# Nanobody mutations against MJ0435

Target, the putative protein adenylyltransferase MJ0435: MNINEIKRKIIPILLKHGVKRASIFGSYARNEQKETSDIDILVEFGEGKSLLDLVRLKYELEEVLGKEVDVLTYNSIHPLLKDRILNEAVDVL

Starting nanobody, numbered sequentially along its chain: DVQLVESGGGLVQPGGSLRLSCAASGFTSSIFLMGWFRQAPGKEREFIGAINVDDDDTFYAVSVKGRFTISRDNSKNTLYLQMNSLRPEDTAVYYCAAIEDDEETYNTETYWGQGTLVTVSS

Folding the sequences together gives this model.
């Protein structure tokens, strides 16, 4: 599964969940992914969303993609990793 | 250039119906979703629903599911939003949007119309 296939599958789900911005990072953004690789997604929610909304989004994304998905928000990025993650990120939404 | 022009907004009483239209031009083969958003005064823009241009599959925000229906005509140049059982909280500027996925650049781009006002009030 390549990054373009992932984008088209996840954009409808991201919209349904009120995501305002999203990017793919990690191995899929670097084109270093293997078939066992997790899909790493960075999201920004609109108003009124919580950590429970993040968990619900993660499960629906995993169901559609058939793969493990790691979902982070911009505020949850570890400071030591922030520059690397943001520099490699591929915009989705 | 992609251009989107909304029409059909107006004043309607609670419980009423209204049909919005979005005339589209300048589409590329990279457009894969068309949809509707709305923005009430003092609020962030809110997703309503969209249609996949390849297979006409539709999906909606929970707040409007069952009351709003999205469709396209056979020419694929006009998007519709049928709004039923309207409520005062549906008052907003309604925007047509098109989402492009450029395979060469891996960029996603959203194109917006200028909006049409819907007021639901008795």

All structures here, and all effects on binding, are computed rather than measured.

## Mutant 1

Should I expect F59→R in CDR2 and Y106→K in CDR3 to leave binding intact, or change it?

Expect a large change for the worse. In the starting binder, F59 lies against target P12, L15 and K16, and Y106 against target I3 and N4. The mutant cannot be placed reliably. Trading aromatic rings for positive charges probably suits this basic surface poorly, though neither mutation can be blamed individually.

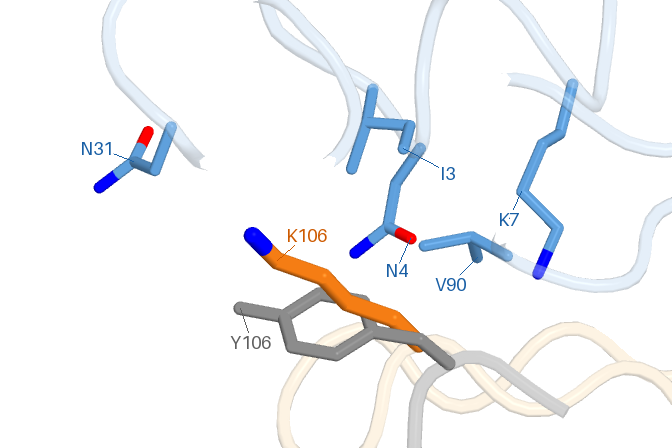
Y106→K near target I3, N4 and K7, with the old side chain gray, the new one orange and target residues blue. Here and below, any dashes link polar atoms that lie close in one sampled model; some don't hold up in repeat predictions, and the text doesn't count them.

## Mutant 2

Would T108→E in CDR3 be worth keeping?

No, predicted binding falls sharply. T108 hydrogen-bonds to target K7 and rests against target V92, while the mutant has no dependable pose. Glutamate might seem a natural partner for lysine, but the site may lack room for a longer, charged side chain.

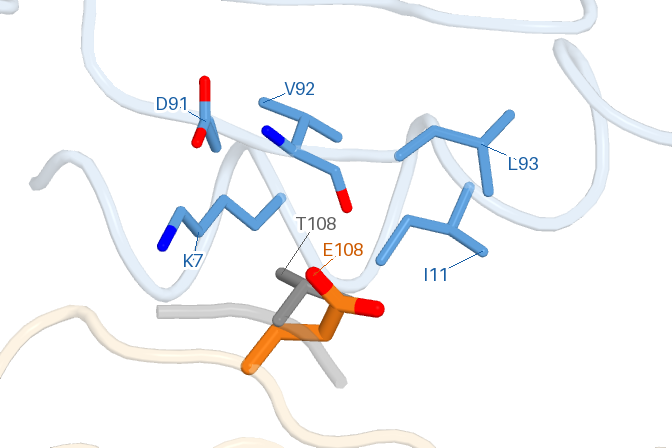
T108→E beside target K7, D91 and V92.

## Mutant 3

Would N52→W in CDR2 compromise the binder's hold?

Unlikely; the hold is predicted to tighten. Asparagine makes no lasting contact, whereas tryptophan lies against R8 and P12 on the target helix. Binder N107 also engages target D91, although binder F32 and D101 let go of target R8. The broad ring plausibly covers helix surface that was left bare. This mutant becomes the incumbent, the design on which further mutations are made.

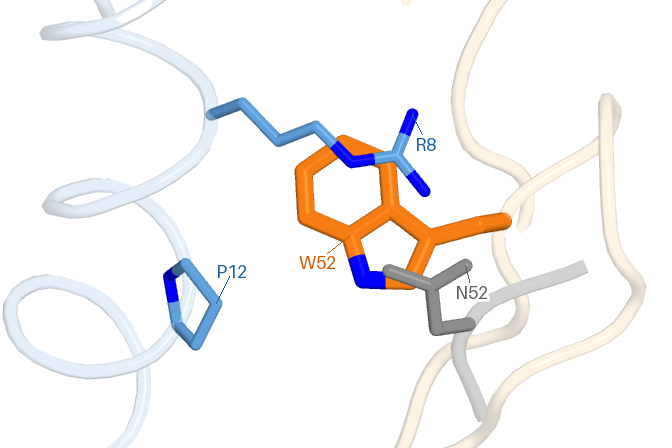
N52→W beside target R8 and P12.

## Mutant 4

Should I expect L33→V in CDR1 to preserve binding, or alter it?

Expect much weaker binding. L33 only grazes target I11 and L15, yet with valine no convincing pose emerges. Such light contacts do not explain the loss; leucine may help support the neighbouring loops.

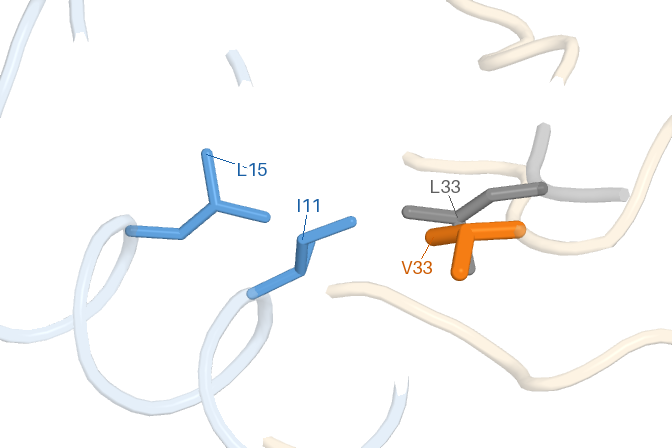
L33→V near target I11 and L15.

## Mutant 5

If W52→E and the CDR3 mutation D101→Q were adopted, would they be worth keeping?

No, modelled binding declines steeply. Glutamate merely brushes target P12, giving up the ring's packing. At binder position 101, a salt bridge to target K7 gives way to a hydrogen bond with the backbone of target N4. Either loss could contribute.

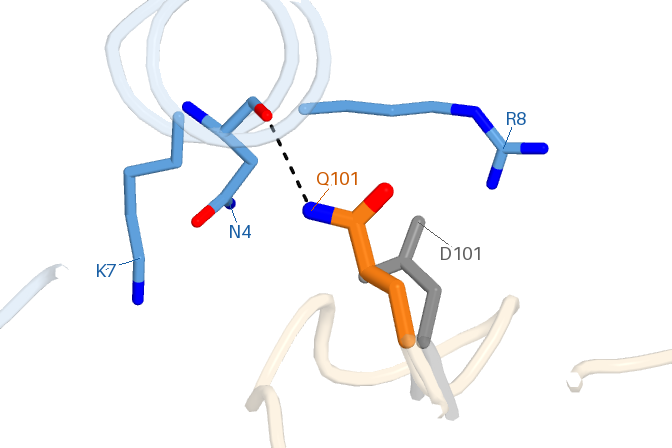
D101→Q near target N4, K7 and R8, with the old binder overlaid on the new pose.

## Mutant 6

Is F59→W likely to loosen the binder's grip?

Yes, severely, by prediction. Phenylalanine spans target P12, L15 and K16, but tryptophan keeps only P12. Being aromatic is apparently insufficient here, and the larger ring may not seat along the helix.

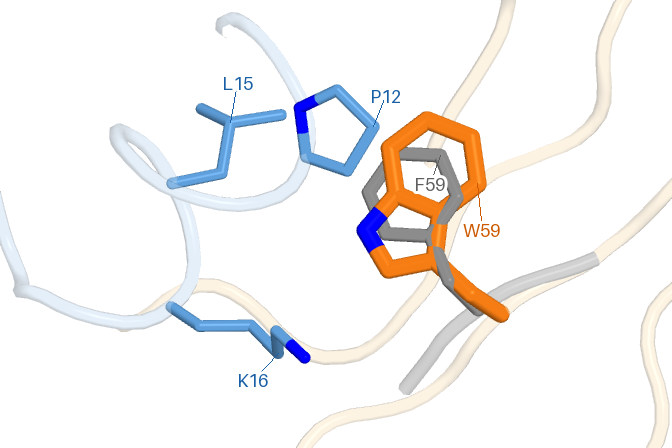
F59→W beside target P12, L15 and K16.

## Mutant 7

Would D55→Q in CDR2 and N107→L in CDR3 leave binding intact, or change it?

They change predicted binding greatly for the worse. In the incumbent, D55 forms a salt bridge with target R8, and N107 hydrogen-bonds to the backbone of target D91. Glutamine lacks the charge and leucine the polar group, which may be why no reliable pose is found.

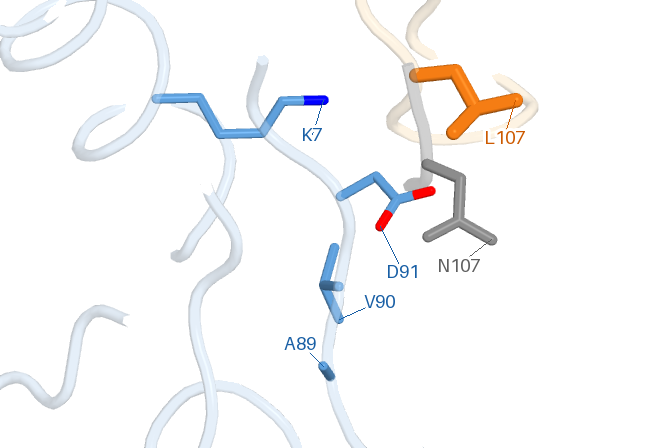
N107→L near target V90 and D91.

## Mutant 8

Are W52→D and Y106→D worth adopting?

No, computed binding declines. D52 has no stable contact with the target. D106 keeps the backbone hydrogen bond to target K7, but replaces packing on target I3 and N4 with a hydrogen bond to N4. Binder N107 also loses target D91. Lost packing is a plausible cause, despite charges that should suit the basic helix.

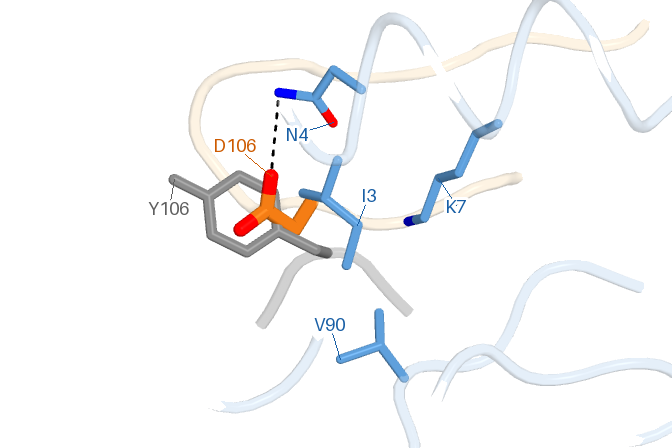
Y106→D near target I3, N4 and K7.

## Mutant 9

Would I99→Y and N107→W, both in CDR3, compromise the hold?

Unlikely; the modelled hold tightens. Tyrosine settles against target L93, which isoleucine scarcely reaches. Tryptophan gives up a hydrogen bond to the backbone of target D91 but lies across target V90 and D91. Fuller coverage of this strand probably helps, and both mutations pass into the new incumbent.

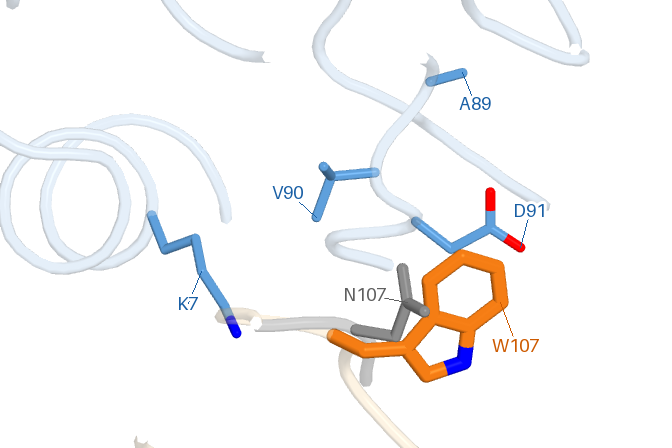
N107→W beside target V90 and D91.

## Mutant 10

Should I expect L33→G and Y106→W to maintain binding, or shift it?

Expect a steep drop, with no trustworthy pose. Glycine removes the side chain near target I11 and L15, while tryptophan enlarges the ring beside target I3 and N4. The result with valine makes binder position 33 a suspect, but the two effects are not separated.

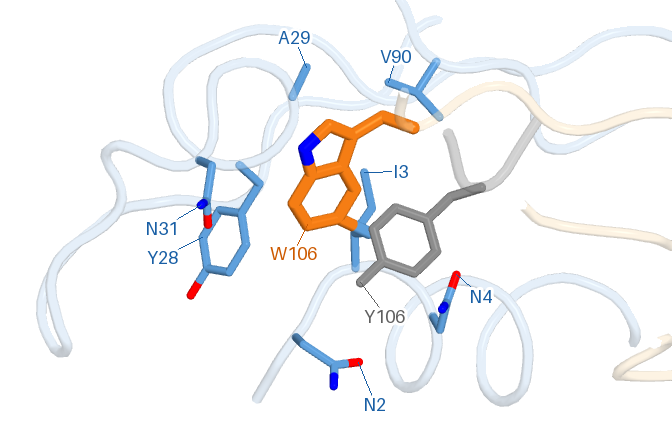
Y106→W near target I3, N4 and V90.

## Mutant 11

Would D101→G and Y106→L be worth keeping?

Not especially; predicted binding barely changes. The salt bridge to target K7 and the tyrosine's contacts disappear, and leucine only skims target D91. Meanwhile, binder W52 gains target I11 and binder T108 gains target L93, which may compensate. The incumbent stays.

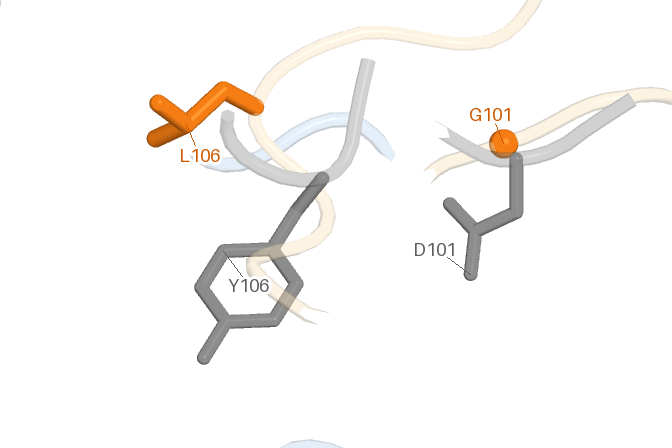
Y106→L and D101→G, with the old binder overlaid on the new pose and no target residue near enough to draw.

## Mutant 12

Would the CDR3 mutations T105→N, Y106→G and W107→R weaken the hold?

Unlikely; it is predicted to strengthen. Binder position 105 loses a faint contact with target V90. G106 leaves target I3, N4 and K7 to pair backbone to backbone with target D91, and R107 forms a salt bridge with that same aspartate. Binder W52 and T108 gain packing on target I11 and L93, respectively.

Glycine's flexibility may let the loop fit against the strand while arginine supplies a complementary charge. All three mutations enter the incumbent together.

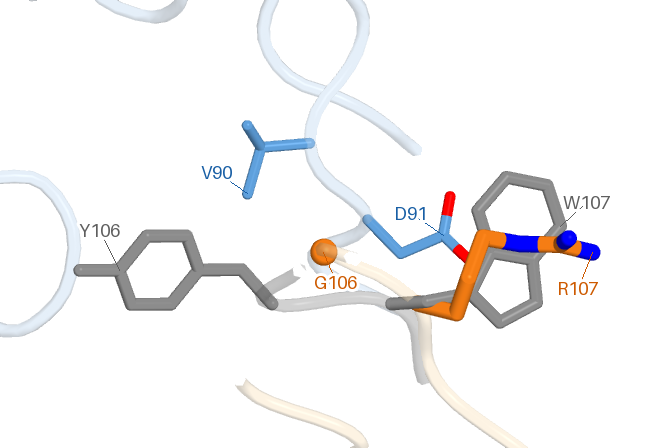
Y106→G and W107→R beside target V90 and D91, with the old binder overlaid on the new pose.

## Mutant 13

Should I expect D57→N in CDR2 to leave binding intact, or change it?

Expect it to stay about the same. A salt bridge with target R8 dwindles to a light touch, but binder D54 and D55 also pair with that arginine in the incumbent and may suffice. The mutation is not kept.

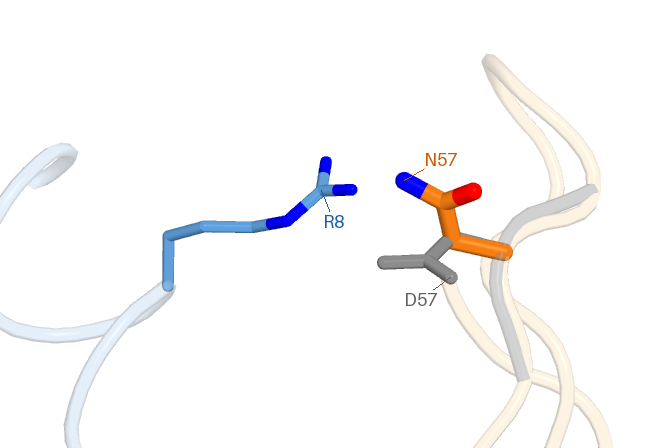
D57→N beside target R8.

## Mutant 14

Is W52→F worth adopting for binding?

Not particularly; computed binding hardly moves. Phenylalanine covers target R8, I11 and P12 as tryptophan does, suggesting that the smaller ring is enough. The incumbent retains W52.

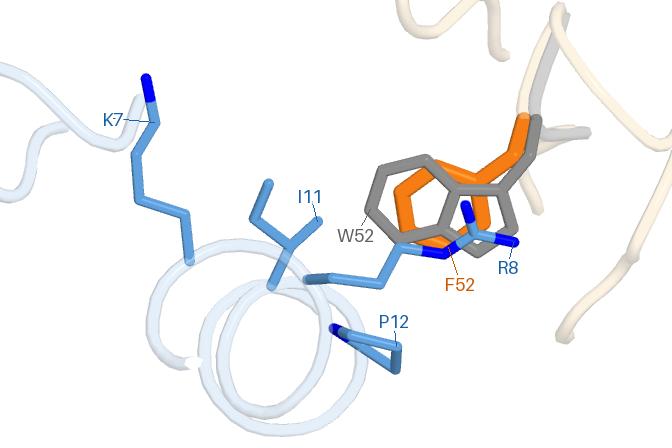
W52→F against target R8, I11 and P12.

## Mutant 15

Would W52→F combined with T110→R in CDR3 compromise the grip?

Unlikely; the predicted grip stays much the same. Phenylalanine again preserves the helix contacts. T110 has no regular partner, and arginine just reaches target K20, whose like charge offers no salt bridge. Neither mutation is carried forward.

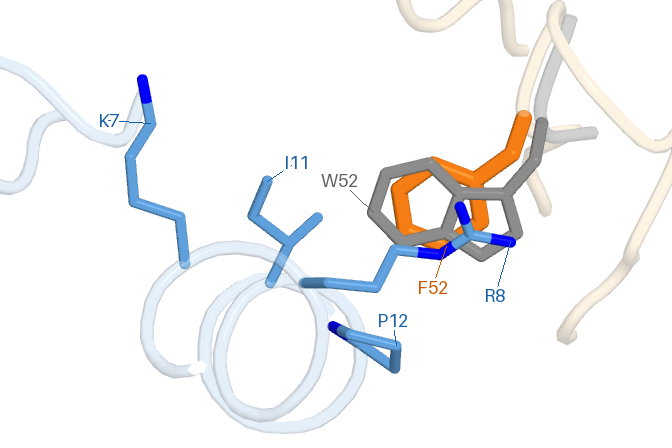
W52→F near target K7, R8, I11 and P12.

## Mutant 16

Would W52→R, Y99→S and R107→G preserve binding, or change it?

They make modelled binding far worse. The binder takes a different pose, with its R52 against target Y59, its S99 hydrogen-bonded to target R56, and its G107 grazing that arginine. Removing side chains that hold both the helix and the strand probably leaves too little to secure the earlier pose.

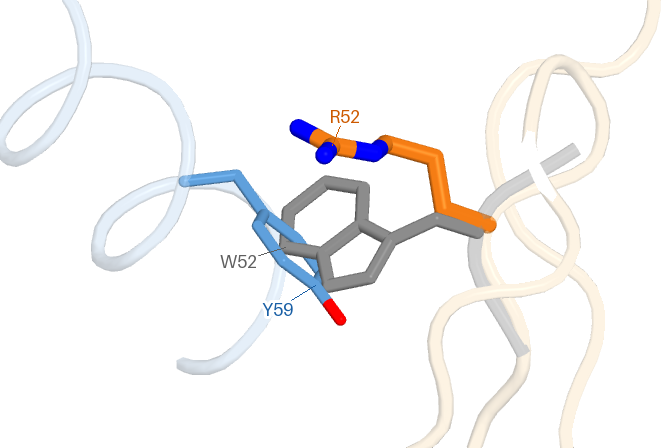
W52→R beside target Y59, with the old binder overlaid on the new pose.

## Mutant 17

If W52→I and G106→Y were adopted, would they be worth keeping?

No, predicted binding drops heavily. Isoleucine loses target R8, I11 and P12, and tyrosine meets target N2 instead of pairing with target D91. The pose shifts, and binder E44 leaves target G46 and E47. A branched aliphatic side chain may substitute poorly for a flat ring, though it is not tested alone.

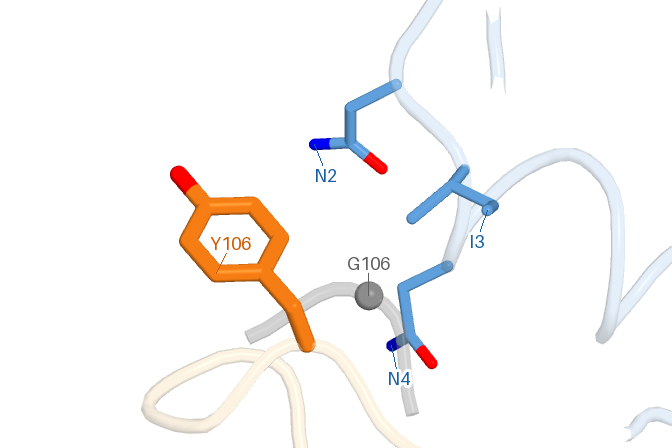
G106→Y near target N2, I3 and N4, with the old binder overlaid on the new pose.

## Mutant 18

Would D101→N, G106→Y and R107→N undermine the hold?

Unlikely; the computed hold is about equal. Salt bridges give way to hydrogen bonds, from N101 to target K7 and from N107 to the backbone of target D91. The backbone of Y106 bonds to target K7 instead of D91. With W52 in place, CDR3 seems to have more than one workable arrangement. The incumbent stays.

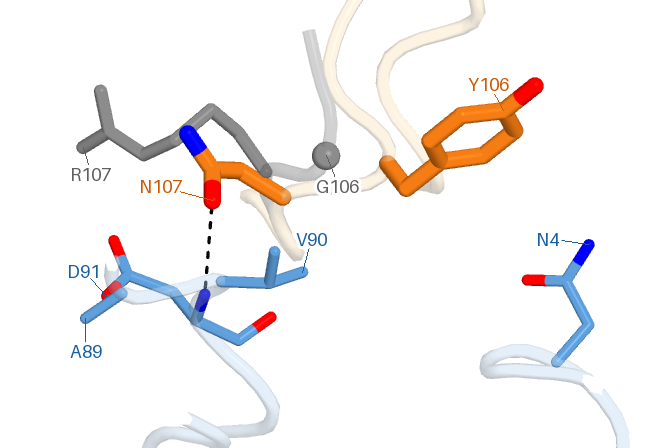
G106→Y and R107→N near target N4, V90 and D91, with the old binder overlaid on the new pose.

## What does this target want from a binder?

The best design overall is mutant 12, predicted to bind far better than the start. Relative to the start, it carries N52→W, I99→Y, T105→N, Y106→G and N107→R.

Its sequence: DVQLVESGGGLVQPGGSLRLSCAASGFTSSIFLMGWFRQAPGKEREFIGAIWVDDDDTFYAVSVKGRFTISRDNSKNTLYLQMNSLRPEDTAVYYCAAYEDDEENGRTETYWGQGTLVTVSS

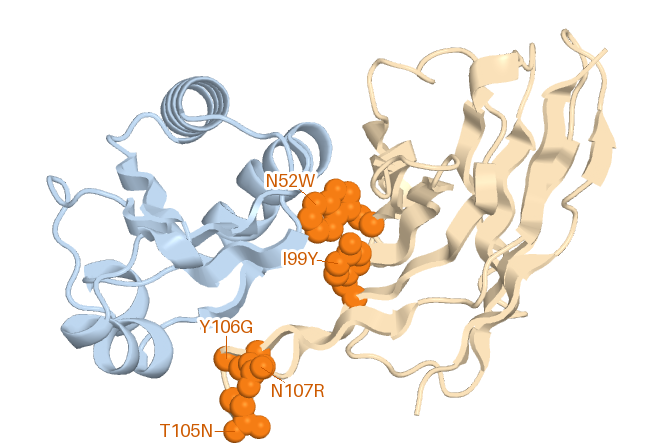
The final complex, with the target pale blue, the binder pale orange and side chains that differ from the start as orange spheres.

Along the target helix from K7 to K16, the predictions favor tryptophan or phenylalanine at binder position 52 and phenylalanine at 59. Binder F32 and F47 add packing, and CDR2 aspartates surround target R8. The charges on binder D57 and D101 each appear dispensable in the settings tried.

Along the target strand from V90 to L93, they favor a CDR3 that combines Y99 and T108 for packing on target L93 with a flexible G106 and a positive R107 at target D91. A neutral arrangement with binder N101, Y106 and N107 does about as well.

The predictions argue against valine at binder position 33, tryptophan at 59 and glutamate at 108, each very costly alone. They also disfavor every combination tried that replaces the ring at 52 with a charged or aliphatic side chain.